A binder for the phage head-tail adapter protein of [Ruminococcus] lactaris must fit a surface where aliphatic and aromatic side chains lie among charged groups and exposed backbone. Covering nonpolar atoms is generally favorable, but each polar group taken out of water needs a new partner.

The target sequence is: MSINRDMKECRLIKEVFTRTTSGVQRRDRKVSGTIQAAIYKKNESKMYGSEVYLQATHTGVTRSRNIKAGDQLESDGVIYLIEDCNPDSRLTNLILKVIENG

The starting binder, an 84-residue miniprotein, is: GRILVDIDPEAPSITVIFEDQDMSITLRREDYPLMSEQFDRLFRRLPGVKGATVEELLAALDEDDQDNLEFIVNLAKQIARRLQ

Predicted starting complex, target first:
């Protein structure tokens, strides 16, 4: 088994900024497309005791390069905030937090 | 900085060692239950490896296991970055 068999289609949601005729900037979220990602639940264990990482609920991986921290992924009705994104190899590693939406 | 890997099937865990930072991150199989098969494959392919470079290990693995190792090492890098 490899992460490649676990890849599934996820909707990629990005912030889009628009400006009204009065110059007020609006922040919207729009589905920008889809990516293939494997998403894995992390056990709630204190053995890996970084308080910064205690907020994350999942880890993930994708080959997409069109993704950054702050973007969101939707899969099977669950929306994940991308807390961290590491594109330093041929794989992009993701640290994810479930957003209450399902 | 040089990154070394210890594969410990008895723990069971994979430890990523960041020599330049005098730091290590240990990823335990039990903390990632949905990734347990990826851990188990690496344990079978790289049993008892201590202090090998990532490059050395990648050279010994097929593409699927290379992907599994890179994912785990990258996760450790992300965690290490957050501890700084």
């Amino acid at each position: 088994m490899s992460i490649n068999r676990d890849m599934k289609e996820c909707r990629l949601i990005k912030e889009v900024f628009t400006r009204t005729t009065s110059g007020v900037q609006r922040r919207d979220r729009k589905v920008s497309g889809t990516i293939q990602a494997a998403i894995y639940k992390k056990n709630e264990s204190k053995m890996y005791g970084s308080e910064v990482y205690l907020q994350a609920t999942h880890t993930g991986v994708t080959r997409s390069r069109n993704i950054k921290a702050g973007d969101q992924l939707e899969s099977d009705g669950v929306i994940y905030l991308i807390e961290d994104c590491n594109p330093d190899s041929r794989l992009t590693n993701l640290i994810l937090k479930v957003i209450e939406n399902g | 900085g040089r990154i070394l890997v210890d594969i410990d099937p008895e723990a069971p865990s994979i430890t990523v060692i960041f020599e330049d930072q005098d730091m290590s991150i240990t990823l335990r199989r039990e903390d990632y239950p949905l990734m347990s098969e990826q851990f188990d494959r690496l344990f079978r392919r790289l049993p008892g490896v201590k202090g090998a470079t990532v490059e050395e290990l990648l050279a010994a693995l097929d593409e699927d296991d290379q992907d599994n190792l890179e994912f785990i090492v990258n996760l450790a890098k992300q965690i290490a970055r957050r501890l700084q």

All structures and outcomes here come from computation, not from experiment. Each round makes swaps in the running best binder, and they carry forward only if the modelled interface improves.

Round one makes E30L in the binder's loop, where Glu30 hydrogen-bonds through its backbone to target Asn43. The modelled interface is essentially unchanged. Leucine keeps the bond, which presumably needs no particular side chain.

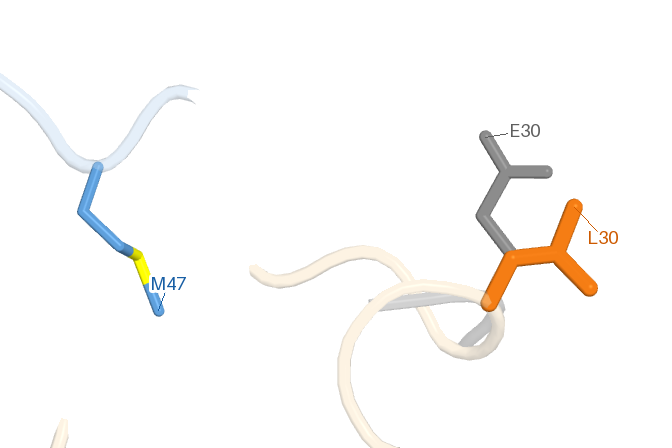
E30L near target Met47, with the old side chain gray, the new one orange and the target blue. The close-ups each come from a single predicted structure, whose polar contacts are dashed; a bond that most other predictions lack is treated as absent in the text.

Round two, N74G, removes a side chain in the binder's third helix that hydrogen-bonds to target Ser89 and rests against Asn93. The variant is a better predicted binder and becomes the running best. Gly74 only grazes target Asn93, and binder Phe71 loses its packing there, so the contacts do not explain the gain.

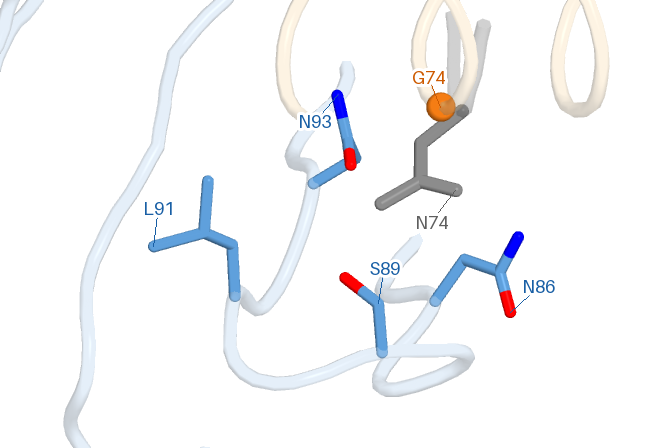
N74G beside target Asn86, Ser89, Leu91 and Asn93.

Round three pairs M35V with Q78N. The loop's Met35 lies against target Tyr40, while Gln78, in the third helix, touches target Asn86, Asn93 and Ile95 and hydrogen-bonds to Asp84 and the Asn93 backbone. The modelled interface deteriorates sharply. No reliable bound arrangement emerges; either shorter side chain may fail to reach its partners.

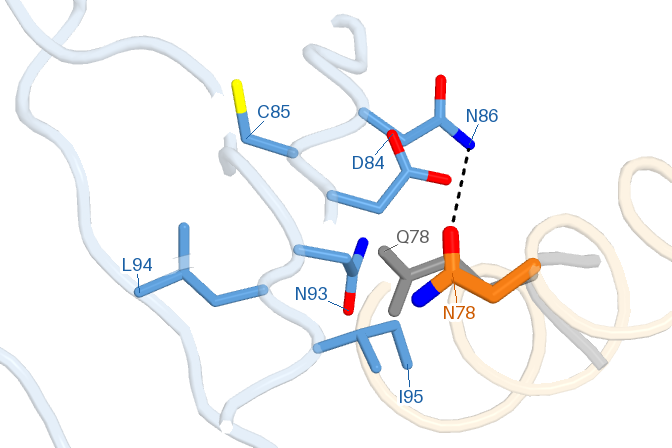
Q78N among target Asp84, Asn86, Asn93 and Ile95.

Round four combines Q38H and N68H. Gln38, in the first helix, hydrogen-bonds to target Asp6 and Tyr40; Asn68, in the third, touches target Ser2 and bonds to the Ile3 backbone. The result is a poorer predicted binder. Both histidines contact target Ile3, and His38 also meets Tyr40, but the amides' hydrogen bonds vanish, as does one from binder Asp64 to target Asn4. The packing probably cannot repay those losses.

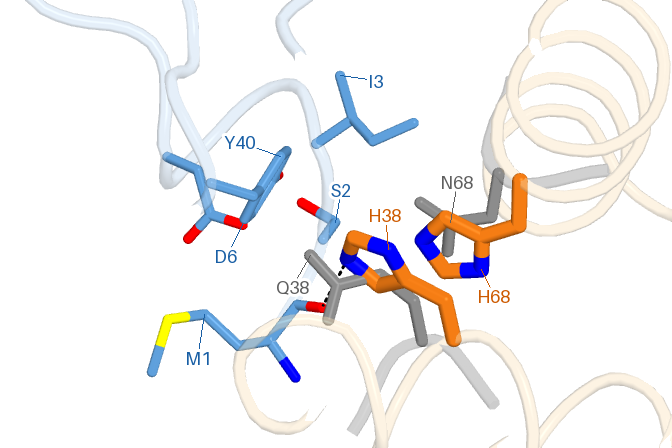
Q38H and N68H with target Ser2, Ile3, Asp6 and Tyr40.

In round five, Q78R replaces the glutamine bonded to target Asp84 and Asn93, and I79Y replaces its neighbor, which leans on target Tyr53. Predicted binding is far poorer. The complex cannot be modelled with confidence, perhaps because one or both larger side chains crowd the site.

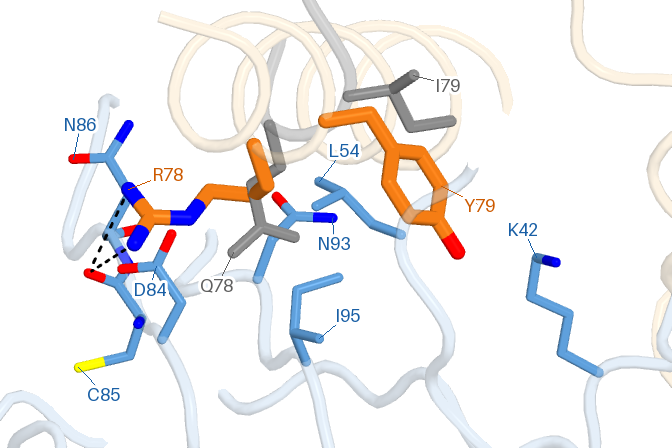
Q78R and I79Y near target Lys42, Asp84, Asn93 and Ile95.

Round six brings R82N and L83M to the end of the third helix. Arg82 touches target Val52 and forms a salt bridge with Asp84, while Leu83 skims target Ser50. The modelled interface holds level. Asn82 bonds through its backbone to target Ser50, and Met83 brushes Gly49. The lost salt bridge seems dispensable or compensated.

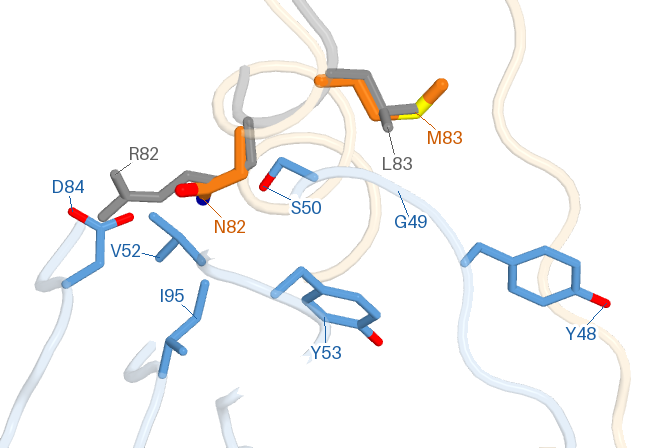
R82N and L83M with target Gly49, Ser50, Val52 and Asp84.

Round seven, Q38I with Q78L, exchanges the glutamines that hydrogen-bond to target Asp6 and Tyr40 and to target Asp84 and Asn93, respectively. The modelled interface improves, and both swaps carry forward. Ile38 lies against target Tyr40, Leu78 nestles among target Asp84, Cys85, Asn93, Leu94 and Ile95, and binder Arg81 gains a bond to the Cys85 backbone. Nonpolar side chains plausibly cover these patches at a lower desolvation cost, though neither swap is tested alone.

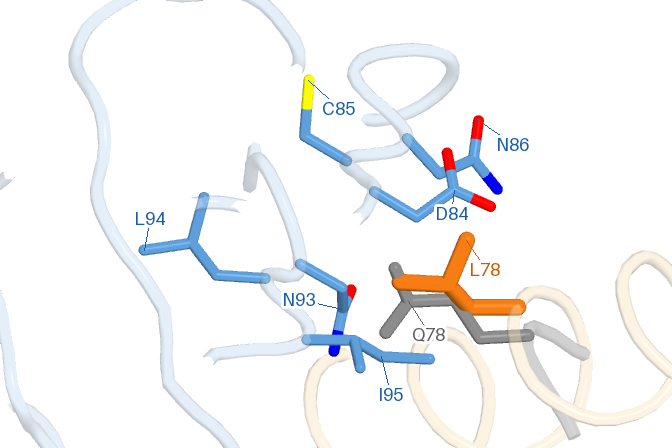
Q78L among target Asp84, Cys85, Asn93, Leu94 and Ile95.

Round eight tries D31F and G74Q. The loop's Asp31 pairs backbone to backbone with target Asn43 and touches Tyr48; Gly74 scarcely reaches target Asn93. This is a much poorer predicted binder. Phe31 keeps the backbone bond and spreads over target Lys46, Met47, Tyr48 and Glu51, while Gln74 bonds to target Asn86 and meets Asn93. These added contacts leave the decline unexplained.

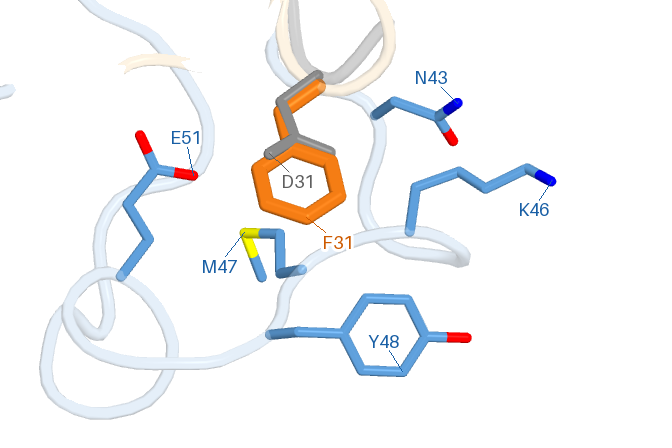
D31F with target Asn43, Lys46, Met47, Tyr48 and Glu51.

Round nine joins P33A, at a loop proline resting on target Asn43, to N68H, at the asparagine that meets target Ser2 and Ile3. The modelled interface deteriorates greatly. Ala33 hardly reaches Asn43, whereas His68 this time keeps the bond to the Ile3 backbone. Lost proline rigidity or the bulk of histidine could be responsible.

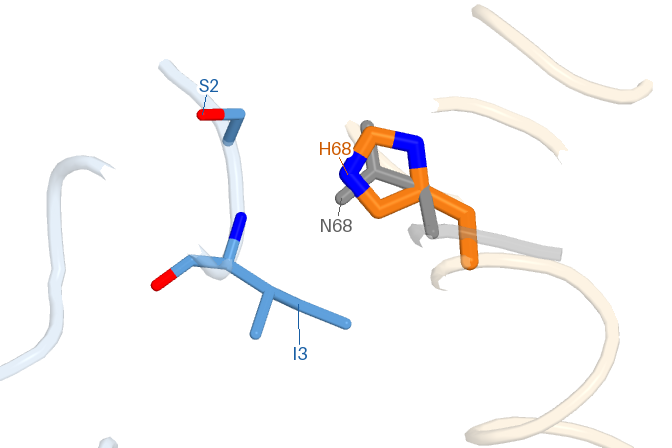
N68H beside target Ser2 and Ile3.

Round ten makes T26R, at a strand position with no lasting target contact, and N68L, at the asparagine bonded to the backbone of target Ile3. A poorer predicted binder results. Arg26 finds no steady partner, and Leu68 touches Ile3 but cannot hydrogen-bond through its side chain. Binder Asp64 and Asp67 also lose their bonds to target Asn4, suggesting a disturbed polar network.

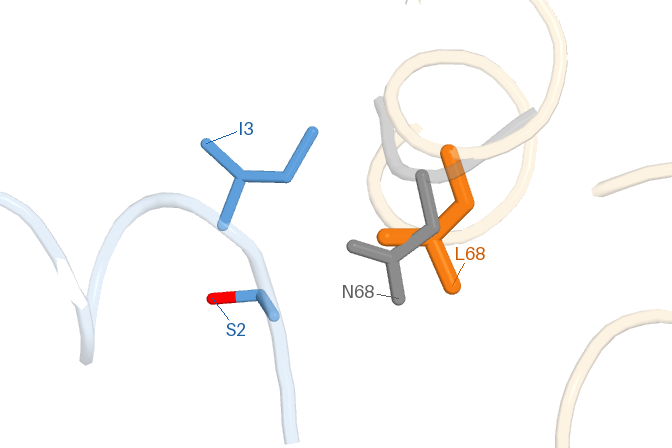
N68L beside target Ser2 and Ile3.

Round eleven combines L34G, at a loop leucine lying on target Lys41, with G74N, at the glycine near target Asn93. The pair yields a better predicted binder and a new running best. Gly34 bonds backbone to backbone with Lys41, binder Pro33 gains contact with target Lys41 and Lys42, and binder Met35 reaches target Thr59. Asn74 recovers target Ser89 and Asn93. Since glycine outranks asparagine at 74 in round two, a closer-fitting loop is the likelier cause, but the swaps are not separated.

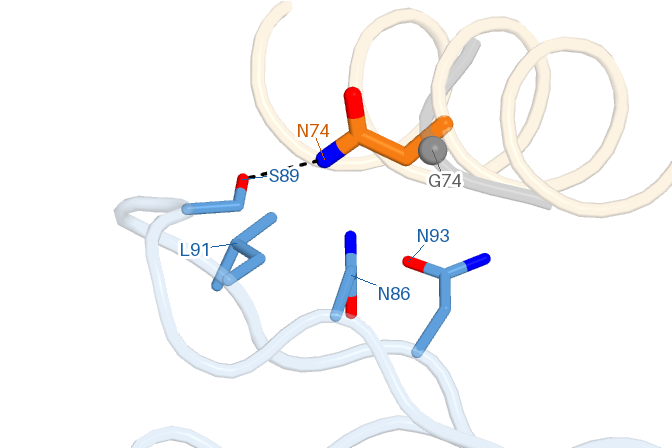
G74N beside target Asn86, Ser89, Leu91 and Asn93.

Round twelve tests E30I and F71W. Glu30 has its backbone bond to target Asn43, and Phe71, in the third helix, sits among target Ile3, Tyr40, Gly60, Val61 and Asn93. The modelled interface deteriorates severely. Ile30 keeps its bond, while Trp71 reaches target Thr59 and hydrogen-bonds to Asn93 and the Gly60 backbone. The indole may be too large for this pocket, although a cost from Ile30 cannot be excluded.

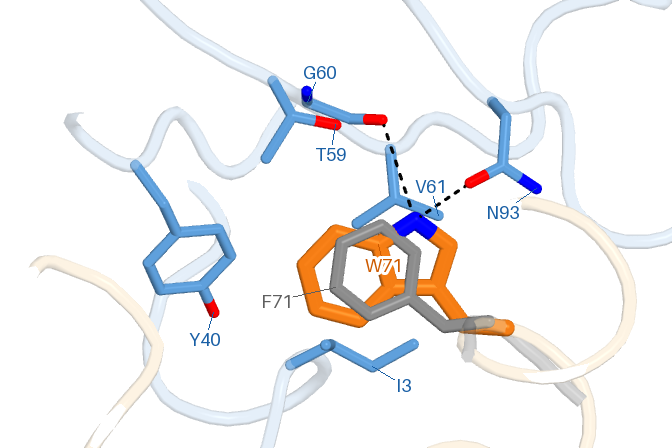
F71W among target Ile3, Tyr40, Thr59, Gly60, Val61 and Asn93.

Round thirteen, E30D, shortens the same glutamate, whose backbone meets target Asn43. Predicted binding stays about the same. Asp30 retains the bond, again suggesting that the main chain does the work.

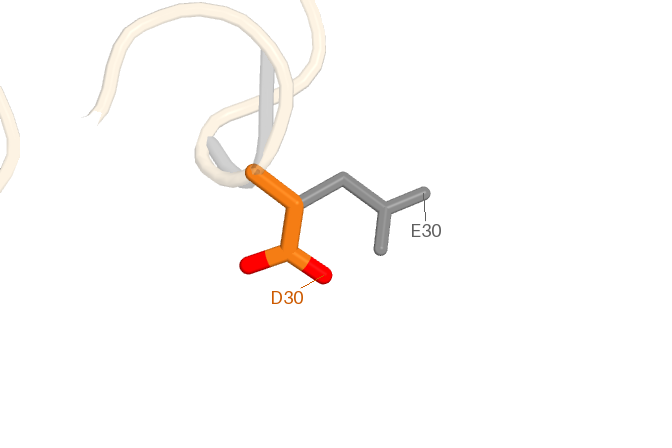
E30D, with no target residue close enough to be drawn.

Round fourteen makes R81K in the third helix, where Arg81 forms a salt bridge with target Asp84 and bonds to the Cys85 backbone. The variant is a comparable predicted binder. Lys81 keeps only the salt bridge, so a positive charge appears sufficient.

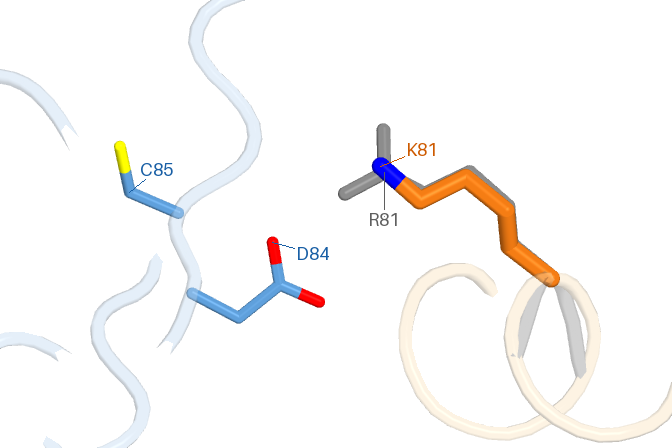
R81K with target Asp84 and Cys85.

In round fifteen, P33T replaces a proline that now touches target Lys41, Lys42 and Asn43. The modelled interface neither improves nor deteriorates appreciably. Thr33 retains only Asn43, and binder Met35 leaves target Thr59. Proline thus seems unnecessary, which weakens rigidity as an explanation for round nine.

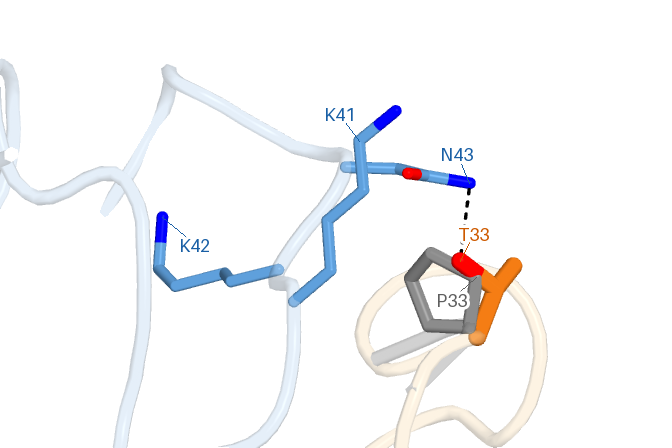
P33T with target Lys41, Lys42 and Asn43.

Round sixteen pairs N74S with I79M. Asn74 engages target Ser89 and Asn93, and Ile79 lies against target Tyr48 and Tyr53. The outcome is a poorer predicted binder. Ser74 bonds to target Asp88 instead, Met79 keeps only Tyr53, and binder Phe71 loses its backbone bond to target Asn93. Either swap may shift the seating of the helix.

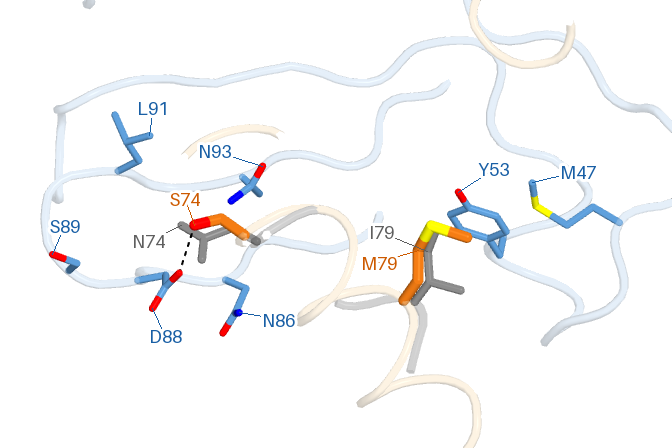
N74S and I79M near target Tyr53, Asp88, Ser89 and Asn93.

The overall best is the design from round eleven, a far better predicted binder than the start. It carries L34G, Q38I and Q78L, with position 74 back at asparagine.

Its sequence is: GRILVDIDPEAPSITVIFEDQDMSITLRREDYPGMSEIFDRLFRRLPGVKGATVEELLAALDEDDQDNLEFIVNLAKLIARRLQ

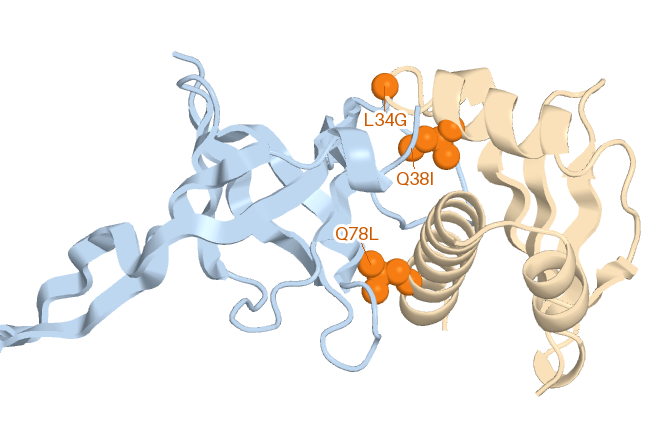
The final complex, with the target pale blue, the binder pale orange and the side chains that differ from the start as orange spheres.

Against this target, the predictions favor a nonpolar center with polar edges. Binder Phe71 fills the pocket by target Ile3, Tyr40 and Val61; binder Met35 and Ile38 cover Tyr40; and binder Leu78 and Ile79 meet target Ile95 and Tyr53, respectively. Around them, binder Asp64, Asp67 and Asn68 hydrogen-bond to the target's amino-terminal segment, acids at 67 and 70 pair with target Arg90, and arginine or lysine at 81 faces target Asp84. The loop engages target Lys41 and Asn43 through its backbone, with glycine at 34 and some latitude at 30 and 33, while 74 accepts glycine or asparagine.

The predictions disfavor designs with histidine or leucine at 68, tryptophan at 71, glutamine or serine at 74, asparagine or arginine at 78, and tyrosine or methionine at 79. Each of these cautions comes from a paired swap, so the accompanying change may share or bear the cost.